Recognition of an archaeal DUF192 protein by a helical minibinder

The target was a DUF192 domain-containing protein from Candidatus Woesearchaeota, or possibly one domain of it. Its binding site combined loops rich in phenylalanine, leucine and methionine with neighbouring helix and strand segments bearing positively charged side chains.

Target sequence: MAYMDTVMIKNASKGIVISEAARLCTSRASKIRGLMFSQPKDLVFAFKEEQPISLHMLFVFFPIDVVFLNSEMRVTGLRKGAMPFASLIRGHGKYVLELRAGTIARTKVGVGDGVEIRVSANAYPEHI

Starting minibinder, 93 residues: DEFEEFFEGLQDAGPPMSPEFIEALREYARDESQDPELRRLAGDLADASEAILEYLEANGLTYDTAPGELTEEQQDDLADIFGEHVPEEFLLN

The two are predicted to dock like this:
């Protein structure tokens, strides 16, 4: 039985909610699994420290938007509409947002924007 | 960048998990002029693709099955199969 950490994500600089319920991935295994073989959903990858990050799209069959955040929760890089399957996305940060395609445009996320991440008040185990 | 070129080249190898895709990965793995780590990754991905195909066939599915047609248990099983074949250090920095 596995509990899923769910977070709310907001563009604090612009006051627009990015995601009401994104899955938080802190372990290496959860980050590798990511969106492989799944339907579209929002994820947050969290690392222990700022570092170079390379992401693959292997067995991800839909486009996504990607946002890199530094340790101060500011956007350091972004990629709109990363192509499914055969893309390698690179950036630098401590957090990565993997979002439904079109989210960056809808929420006006730009480099330098502040992002807020909060534990969702309504998170429940996926089993139930 | 050799890794970037490798991933971009997968687009030209054929549909994911197709015979053409798997054959292209095996050919890359045999090519002694390629980077040894990428050769290993290519072999691991070919192995993973074959194991995924075996799983799909055992469940009455094909490589054309859309992710939305998979149960959550099937999605978990496929991700586990992938993780058993491909070391995590090649797929996330």
């Amino acid at each position: 039985m596995a509990y899923m950490d769910t977070v709310m994500i907001k563009n604090a600089s612009k006051g627009i909610v990015i995601s009401e319920a994104a899955r938080l991935c802190t372990s290496r295994a959860s980050k590798i699994r990511g969106l492989m073989f799944s339907q579209p959903k929002d994820l947050v990858f969290a690392f222990k420290e700022e570092q170079p990050i390379s992401l693959h799209m292997l067995f991800v069959f839909f486009p996504i938007d990607v946002v890199f955040l530094n340790s101060e929760m500011r956007v350091t890089g972004l990629r709109k509409g990363a192509m499914p399957f055969a893309s390698l996305i690179r950036g630098h940060g401590k957090y990565v947002l993997e979002l439904r395609a079109g989210t960056i445009a809808r929420t006006k996320v730009g480099v330098g924007d502040g992002v807020e991440i909060r534990v969702s008040a309504n998170a429940y185990p996926e089993h139930i | 960048d050799e890794f970037e070129e490798f991933f971009e080249g997968l687009q030209d190898a054929g549909p994911p998990m197709s015979p053409e895709f798997i054959e292209a990965l095996r050919e890359y793995a045999r090519d002694e002029s390629q980077d040894p780590e990428l050769r290993r990754l290519a072999g691991d991905l070919a192995d993973a693709s074959e194991a995924i195909l075996e799983y799909l066939e055992a469940n009455g599915l094909t490589y054309d099955t859309a992710p939305g047609e998979l149960t959550e248990e099937q999605q978990d099983d496929l991700a586990d199969i992938f993780g058993e074949h491909v070391p995590e250090e090649f797929l996330l920095n």

The structures and outcomes below were all computed, with each verdict resting on a predicted interface and none on an experiment.

In the starting complex, binder F7, I52, L78 and F82 lay across a largely hydrophobic surface that included target F37, L58 and F59. Binder D76 formed a salt bridge with target R33, and the binder's C-terminal tail reached target K31, F47 and H56. Each candidate was made from the running best, initially this design, and compared with it.

Introduced into this binder, F to Y at position 7 was predicted to be a neutral change for binding. In the first helix, phenylalanine had touched target H56, L58 and L88, and tyrosine kept the leucine contacts. The shared aromatic ring was apparently sufficient, and the mutation was not retained.

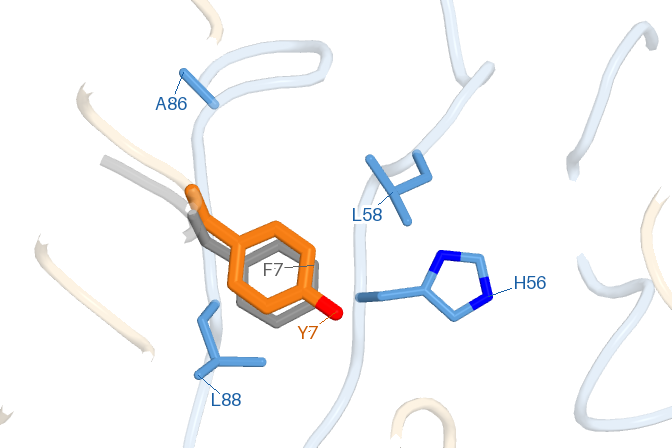
F to Y at position 7 is shown beside target H56, L58, A86 and L88, with the old side chain gray, the new one orange and target residues blue. Here and below, any dashes link polar atoms that lie close in one sampled model; the description keeps to bonds found in a majority of the models.

Following Q to W at position 75 and N to Y at position 93, predicted binding was greatly reduced. Binder Q75, in the fourth helix, had rested against target F37 and S38, while the terminal N93 touched target I53 and hydrogen-bonded to the backbone of P52. Neither replacement could be placed reliably. The larger rings may have been hard to accommodate, but neither could be blamed individually.

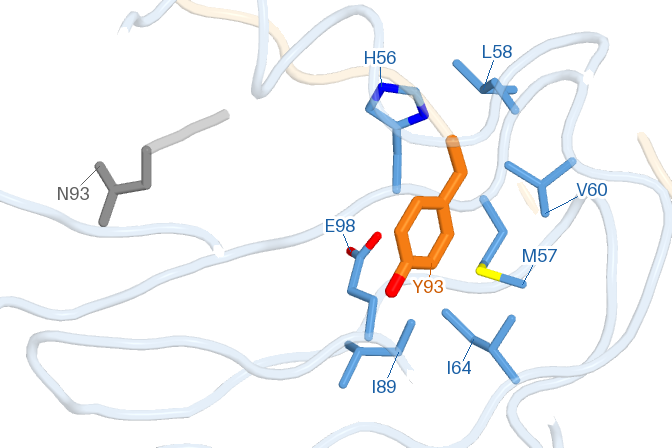
N to Y at position 93 is overlaid on the earlier pose, with target H56, M57, L58, V60, I64, I89 and E98.

The predicted affinity conferred by I to M at position 52 exceeded that of the running best. Both side chains reached from the third helix to target F37 and F59, but the longer, unbranched methionine may have fitted those rings better. Binder L70 also gained contact with target F37, while binder P67 lost target S38. This candidate became the running best.

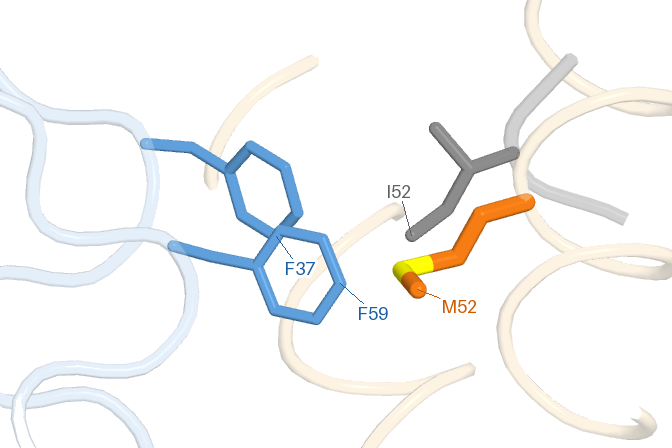
I to M at position 52 is shown with target F37 and F59.

Carrying F to Y at position 3 and N to Q at position 93, the binder was expected to bind more strongly than the running best. Position 3, in the first helix, only grazed target L88 and R90 with either ring. Binder N93 had by now settled against target M36 and H56, whereas glutamine merely brushed L55. These contacts did not explain the gain or assign it to either mutation. Both were carried forward.

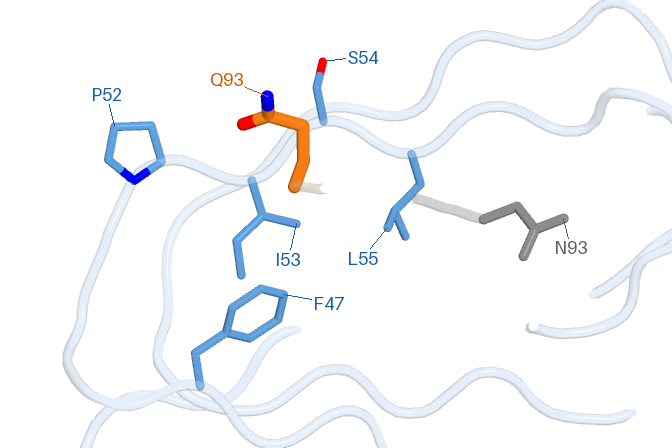
N to Q at position 93 is shown with target F47, P52, I53, S54 and L55, the old binder overlaid on the new pose.

For modelled binding to the target, E to N at position 72 was essentially inconsequential. Glutamate in the fourth helix had formed a salt bridge with target R23, and asparagine found no lasting partner. That ion pair seemed to contribute little, as is common where water competes for the charges. The running best kept its glutamate.

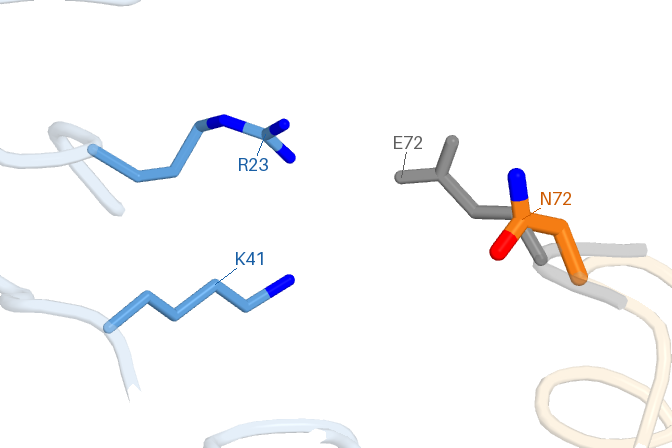
E to N at position 72 is shown with target R23 and K41.

The prediction was that M to A at position 17, together with Q to N at position 93, greatly weakened binding. Methionine had extended from a binder loop onto target F59, which alanine scarcely reached, and binder F21 lost target F85. Asparagine, however, contacted target M36 and H56 and hydrogen-bonded to the backbone of I32 and L35. Lost hydrophobic packing was a plausible cause, although the mutations were not separated.

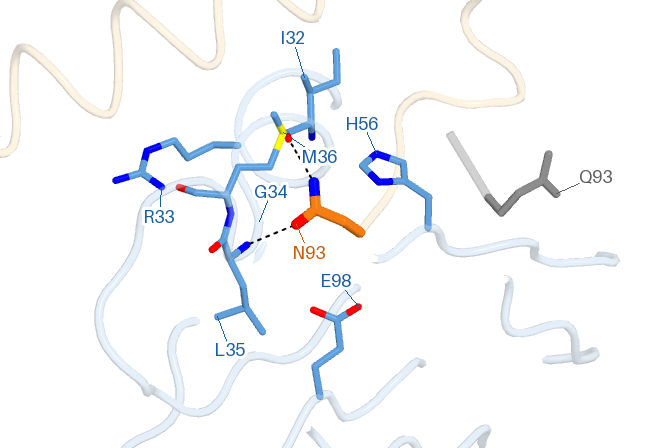
Q to N at position 93 is shown with target I32 to M36, H56 and E98, the old binder overlaid on the new pose.

Introduced together, A to D at position 79 and F to L at position 82 were a large setback for predicted binding. Both lay in the fourth helix. Aspartate rested against target R33, as alanine had, without forming a salt bridge. Phenylalanine had spanned target M36, H56, L58 and F59, but leucine reached only M36 and F59. Either the smaller hydrophobic surface or the unpaired charge could have been costly.

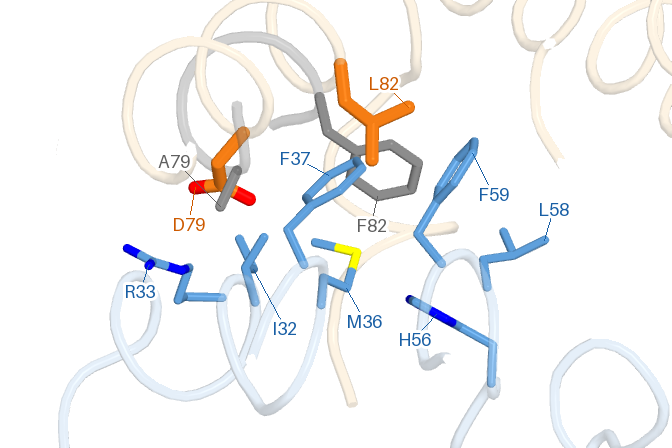
A to D at position 79 and F to L at position 82 are shown with target I32, R33, M36, F37, H56, L58 and F59.

Following Q to E at position 11 and L to Q at position 92, computed binding fell sharply. Position 11, in the first helix, stayed against target A86 despite its new charge. In the tail, leucine had leaned on target K31, whereas glutamine only skimmed R28 and S54. Lysine's hydrocarbon stem can support a nonpolar neighbour, so losing leucine may have mattered, though the glutamate could also have contributed.

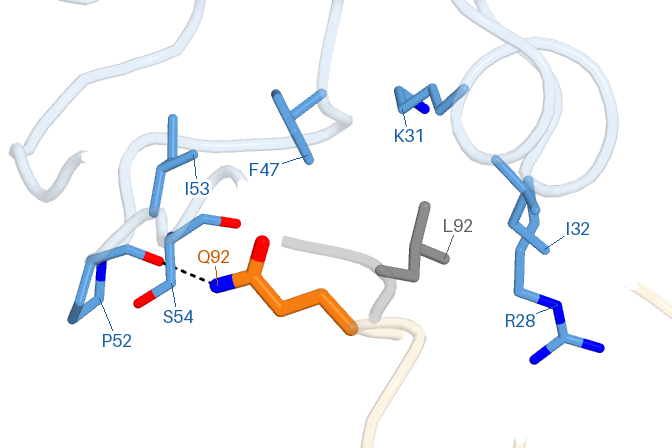
L to Q at position 92 is shown with target R28, K31, I32, F47, P52, I53 and S54.

The modelled affinity conferred by S to R at position 49 trailed that of the running best. Serine in the third helix had lain just within reach of target F59, while arginine made no stable contact. Binder F21 also exchanged target F85 for L58, suggesting that the long, charged side chain disturbed the surrounding packing.

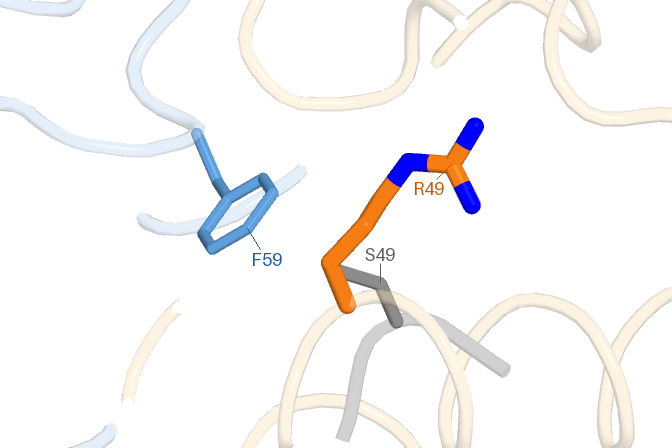
S to R at position 49 is shown with target F59.

Carrying L to D at position 92, the candidate was predicted to be a weaker binder than the running best. The packing against target K31 disappeared, and aspartate made only a glancing contact with target R28. Binder P67 also lost target F37 and S38. Nearby positive charges yielded no salt bridge to the aspartate, and, as with glutamine, a polar side chain appeared a poor substitute for leucine.

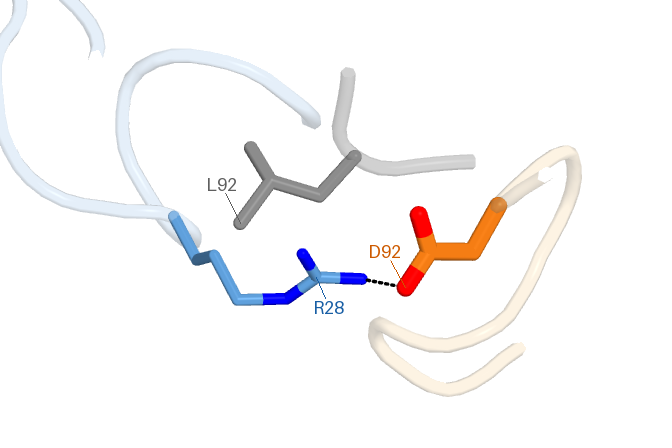
L to D at position 92 is shown with target R28, the old binder overlaid on the new pose.

For predicted binding, F to R at position 7 combined with E to F at position 88 was very harmful. Arginine gave up target L58 and L88 to lie along F85, A86 and S87, hydrogen-bonding to the F85 backbone. In the binder's tail, the new phenylalanine still touched target R28 but could not preserve glutamate's salt bridge. Binder F82 also lost target L58. Each mutation removed a chemically matched interaction, and their shares of the loss remained unknown.

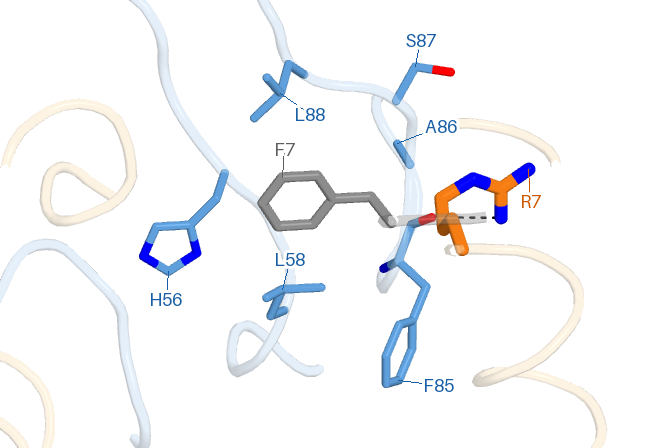
F to R at position 7 is shown with target H56, L58 and F85 to L88.

The expectation from modelling was that Q to K at position 75 strengthened binding. Lysine preserved glutamine's packing against target F37 and the hydrogen bond to its backbone, but gave up target S38. It lay along target R33, to which glutamine had hydrogen-bonded, bringing like charges close. Binder E72, however, now joined binder D76 in pairing with that arginine, which may have offset the repulsion. This candidate became the running best.

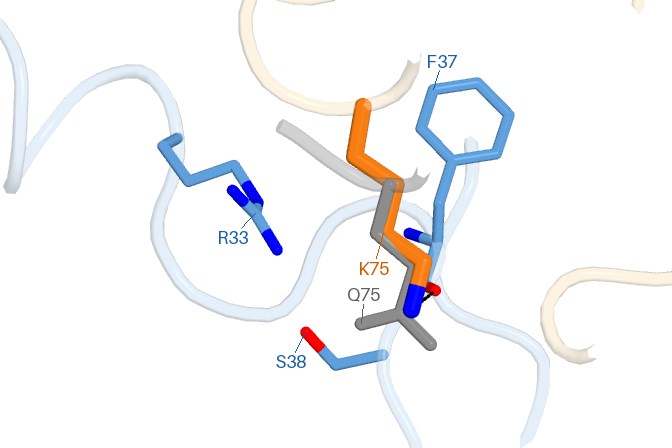
Q to K at position 75 is shown with target R33, F37 and S38.

Introduced into this binder, E to K at position 72 and D to S at position 76 were a severe setback for computed binding. Both acidic residues had formed salt bridges with target R33. Lysine found no steady partner, and serine offered only a hydrogen bond to the arginine. The fourth helix had probably lost the charge complementarity that suited it to this part of the site.

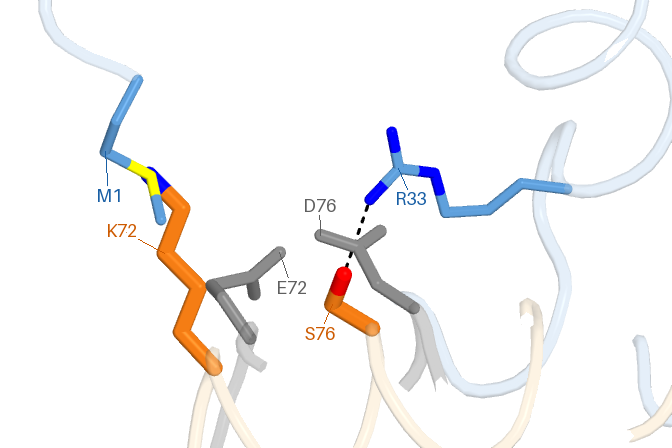
E to K at position 72 and D to S at position 76 are shown with target M1 and R33.

Following Q to L at position 93, predicted binding was much reduced. In the model of the current running best, the terminal glutamine nestled among target G34, L35, M36, H56 and V60. It hydrogen-bonded to the backbone of target L35, and its own backbone paired with that of target K31. Leucine kept only the packing against M36 and H56, suggesting that this recess needed a polar group to meet its backbone.

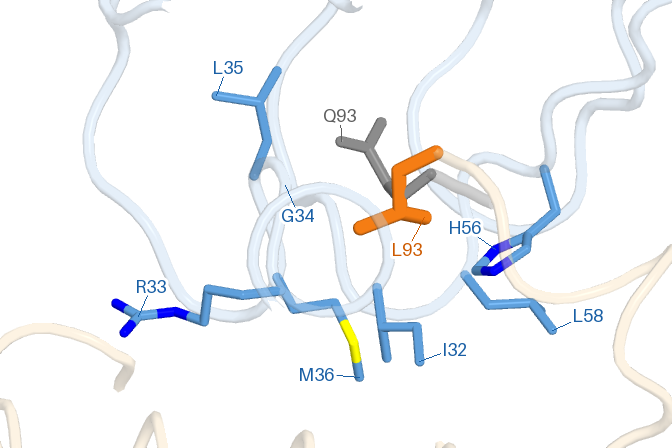
Q to L at position 93 is shown with target I32 to M36, H56 and L58.

The computed affinity conferred by D to S at position 76 alone fell far short of that of the running best. The salt bridge to target R33 gave way to a marginal contact, and binder K75 no longer lay against the arginine. Removing this aspartate was thus enough for a large predicted loss even with binder E72 present.

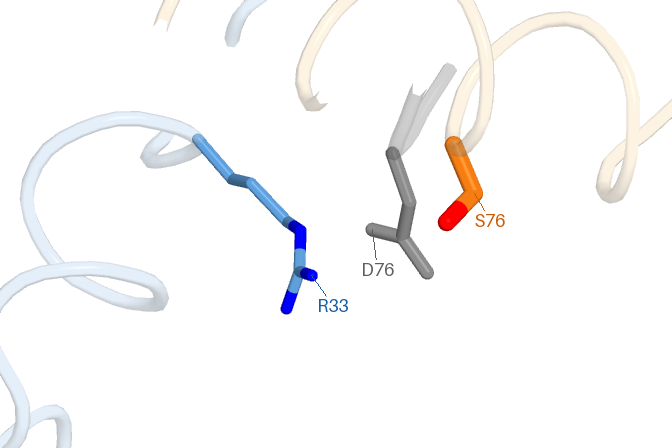
D to S at position 76 is shown with target R33.

Carrying G to P at position 14, the binder was predicted to bind about as well as the running best. The loop glycine had hardly touched target F85, and proline made no persistent contact, although binder L10 gained one with F85. The loop seemed to tolerate a more rigid residue without benefiting, and the mutation was not kept.

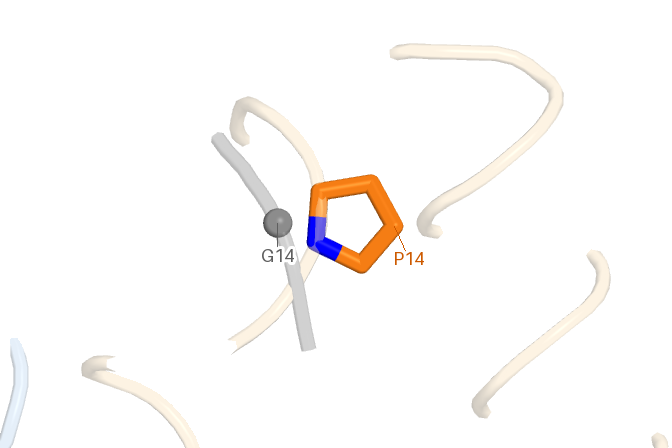
G to P at position 14 is shown, with no target residue near enough to be drawn.

The best design overall carried F to Y at position 3, I to M at position 52, Q to K at position 75 and N to Q at position 93. Its interface was modelled with confidence, and its predicted binding was far better than that of the starting design.

Final sequence: DEYEEFFEGLQDAGPPMSPEFIEALREYARDESQDPELRRLAGDLADASEAMLEYLEANGLTYDTAPGELTEEQKDDLADIFGEHVPEEFLLQ

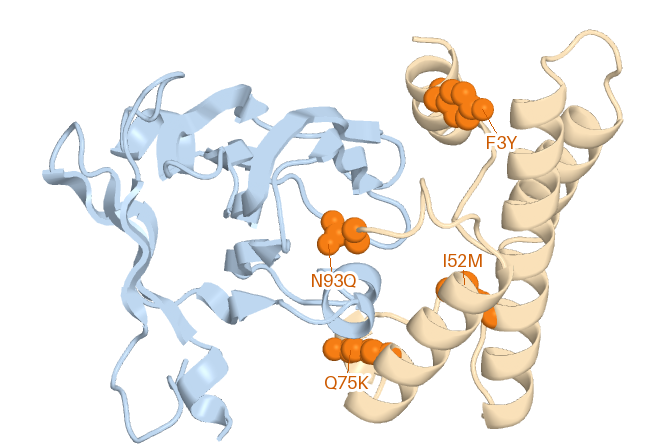
The whole final complex is shown with the target pale blue, the binder pale orange and the side chains that differ from the start as orange spheres.

The predictions favored a binder that covered target F37, L58 and F59 with substantial nonpolar side chains. Methionine did better than isoleucine at binder position 52, and either phenylalanine or tyrosine served at position 7. Binder M17 and F82 appeared worth preserving, although the evidence against shrinking them, like that against arginine at position 7, came from paired mutations. At the edge of this patch, serine was preferred to arginine at binder position 49.

Around that core, the predictions favored specific polar partners. Target R33 was best met by aspartate at binder position 76, with lysine at 75 and glutamate at 72 alongside. In the binder's tail, the preferred arrangement had E88 paired with target R28, leucine at position 92 against target K31, and glutamine at position 93 within reach of the target backbone. The clearest mutations to avoid were those that removed the charge at position 76, placed an acid at position 92 or exchanged the side-chain amide at position 93 for a hydrocarbon.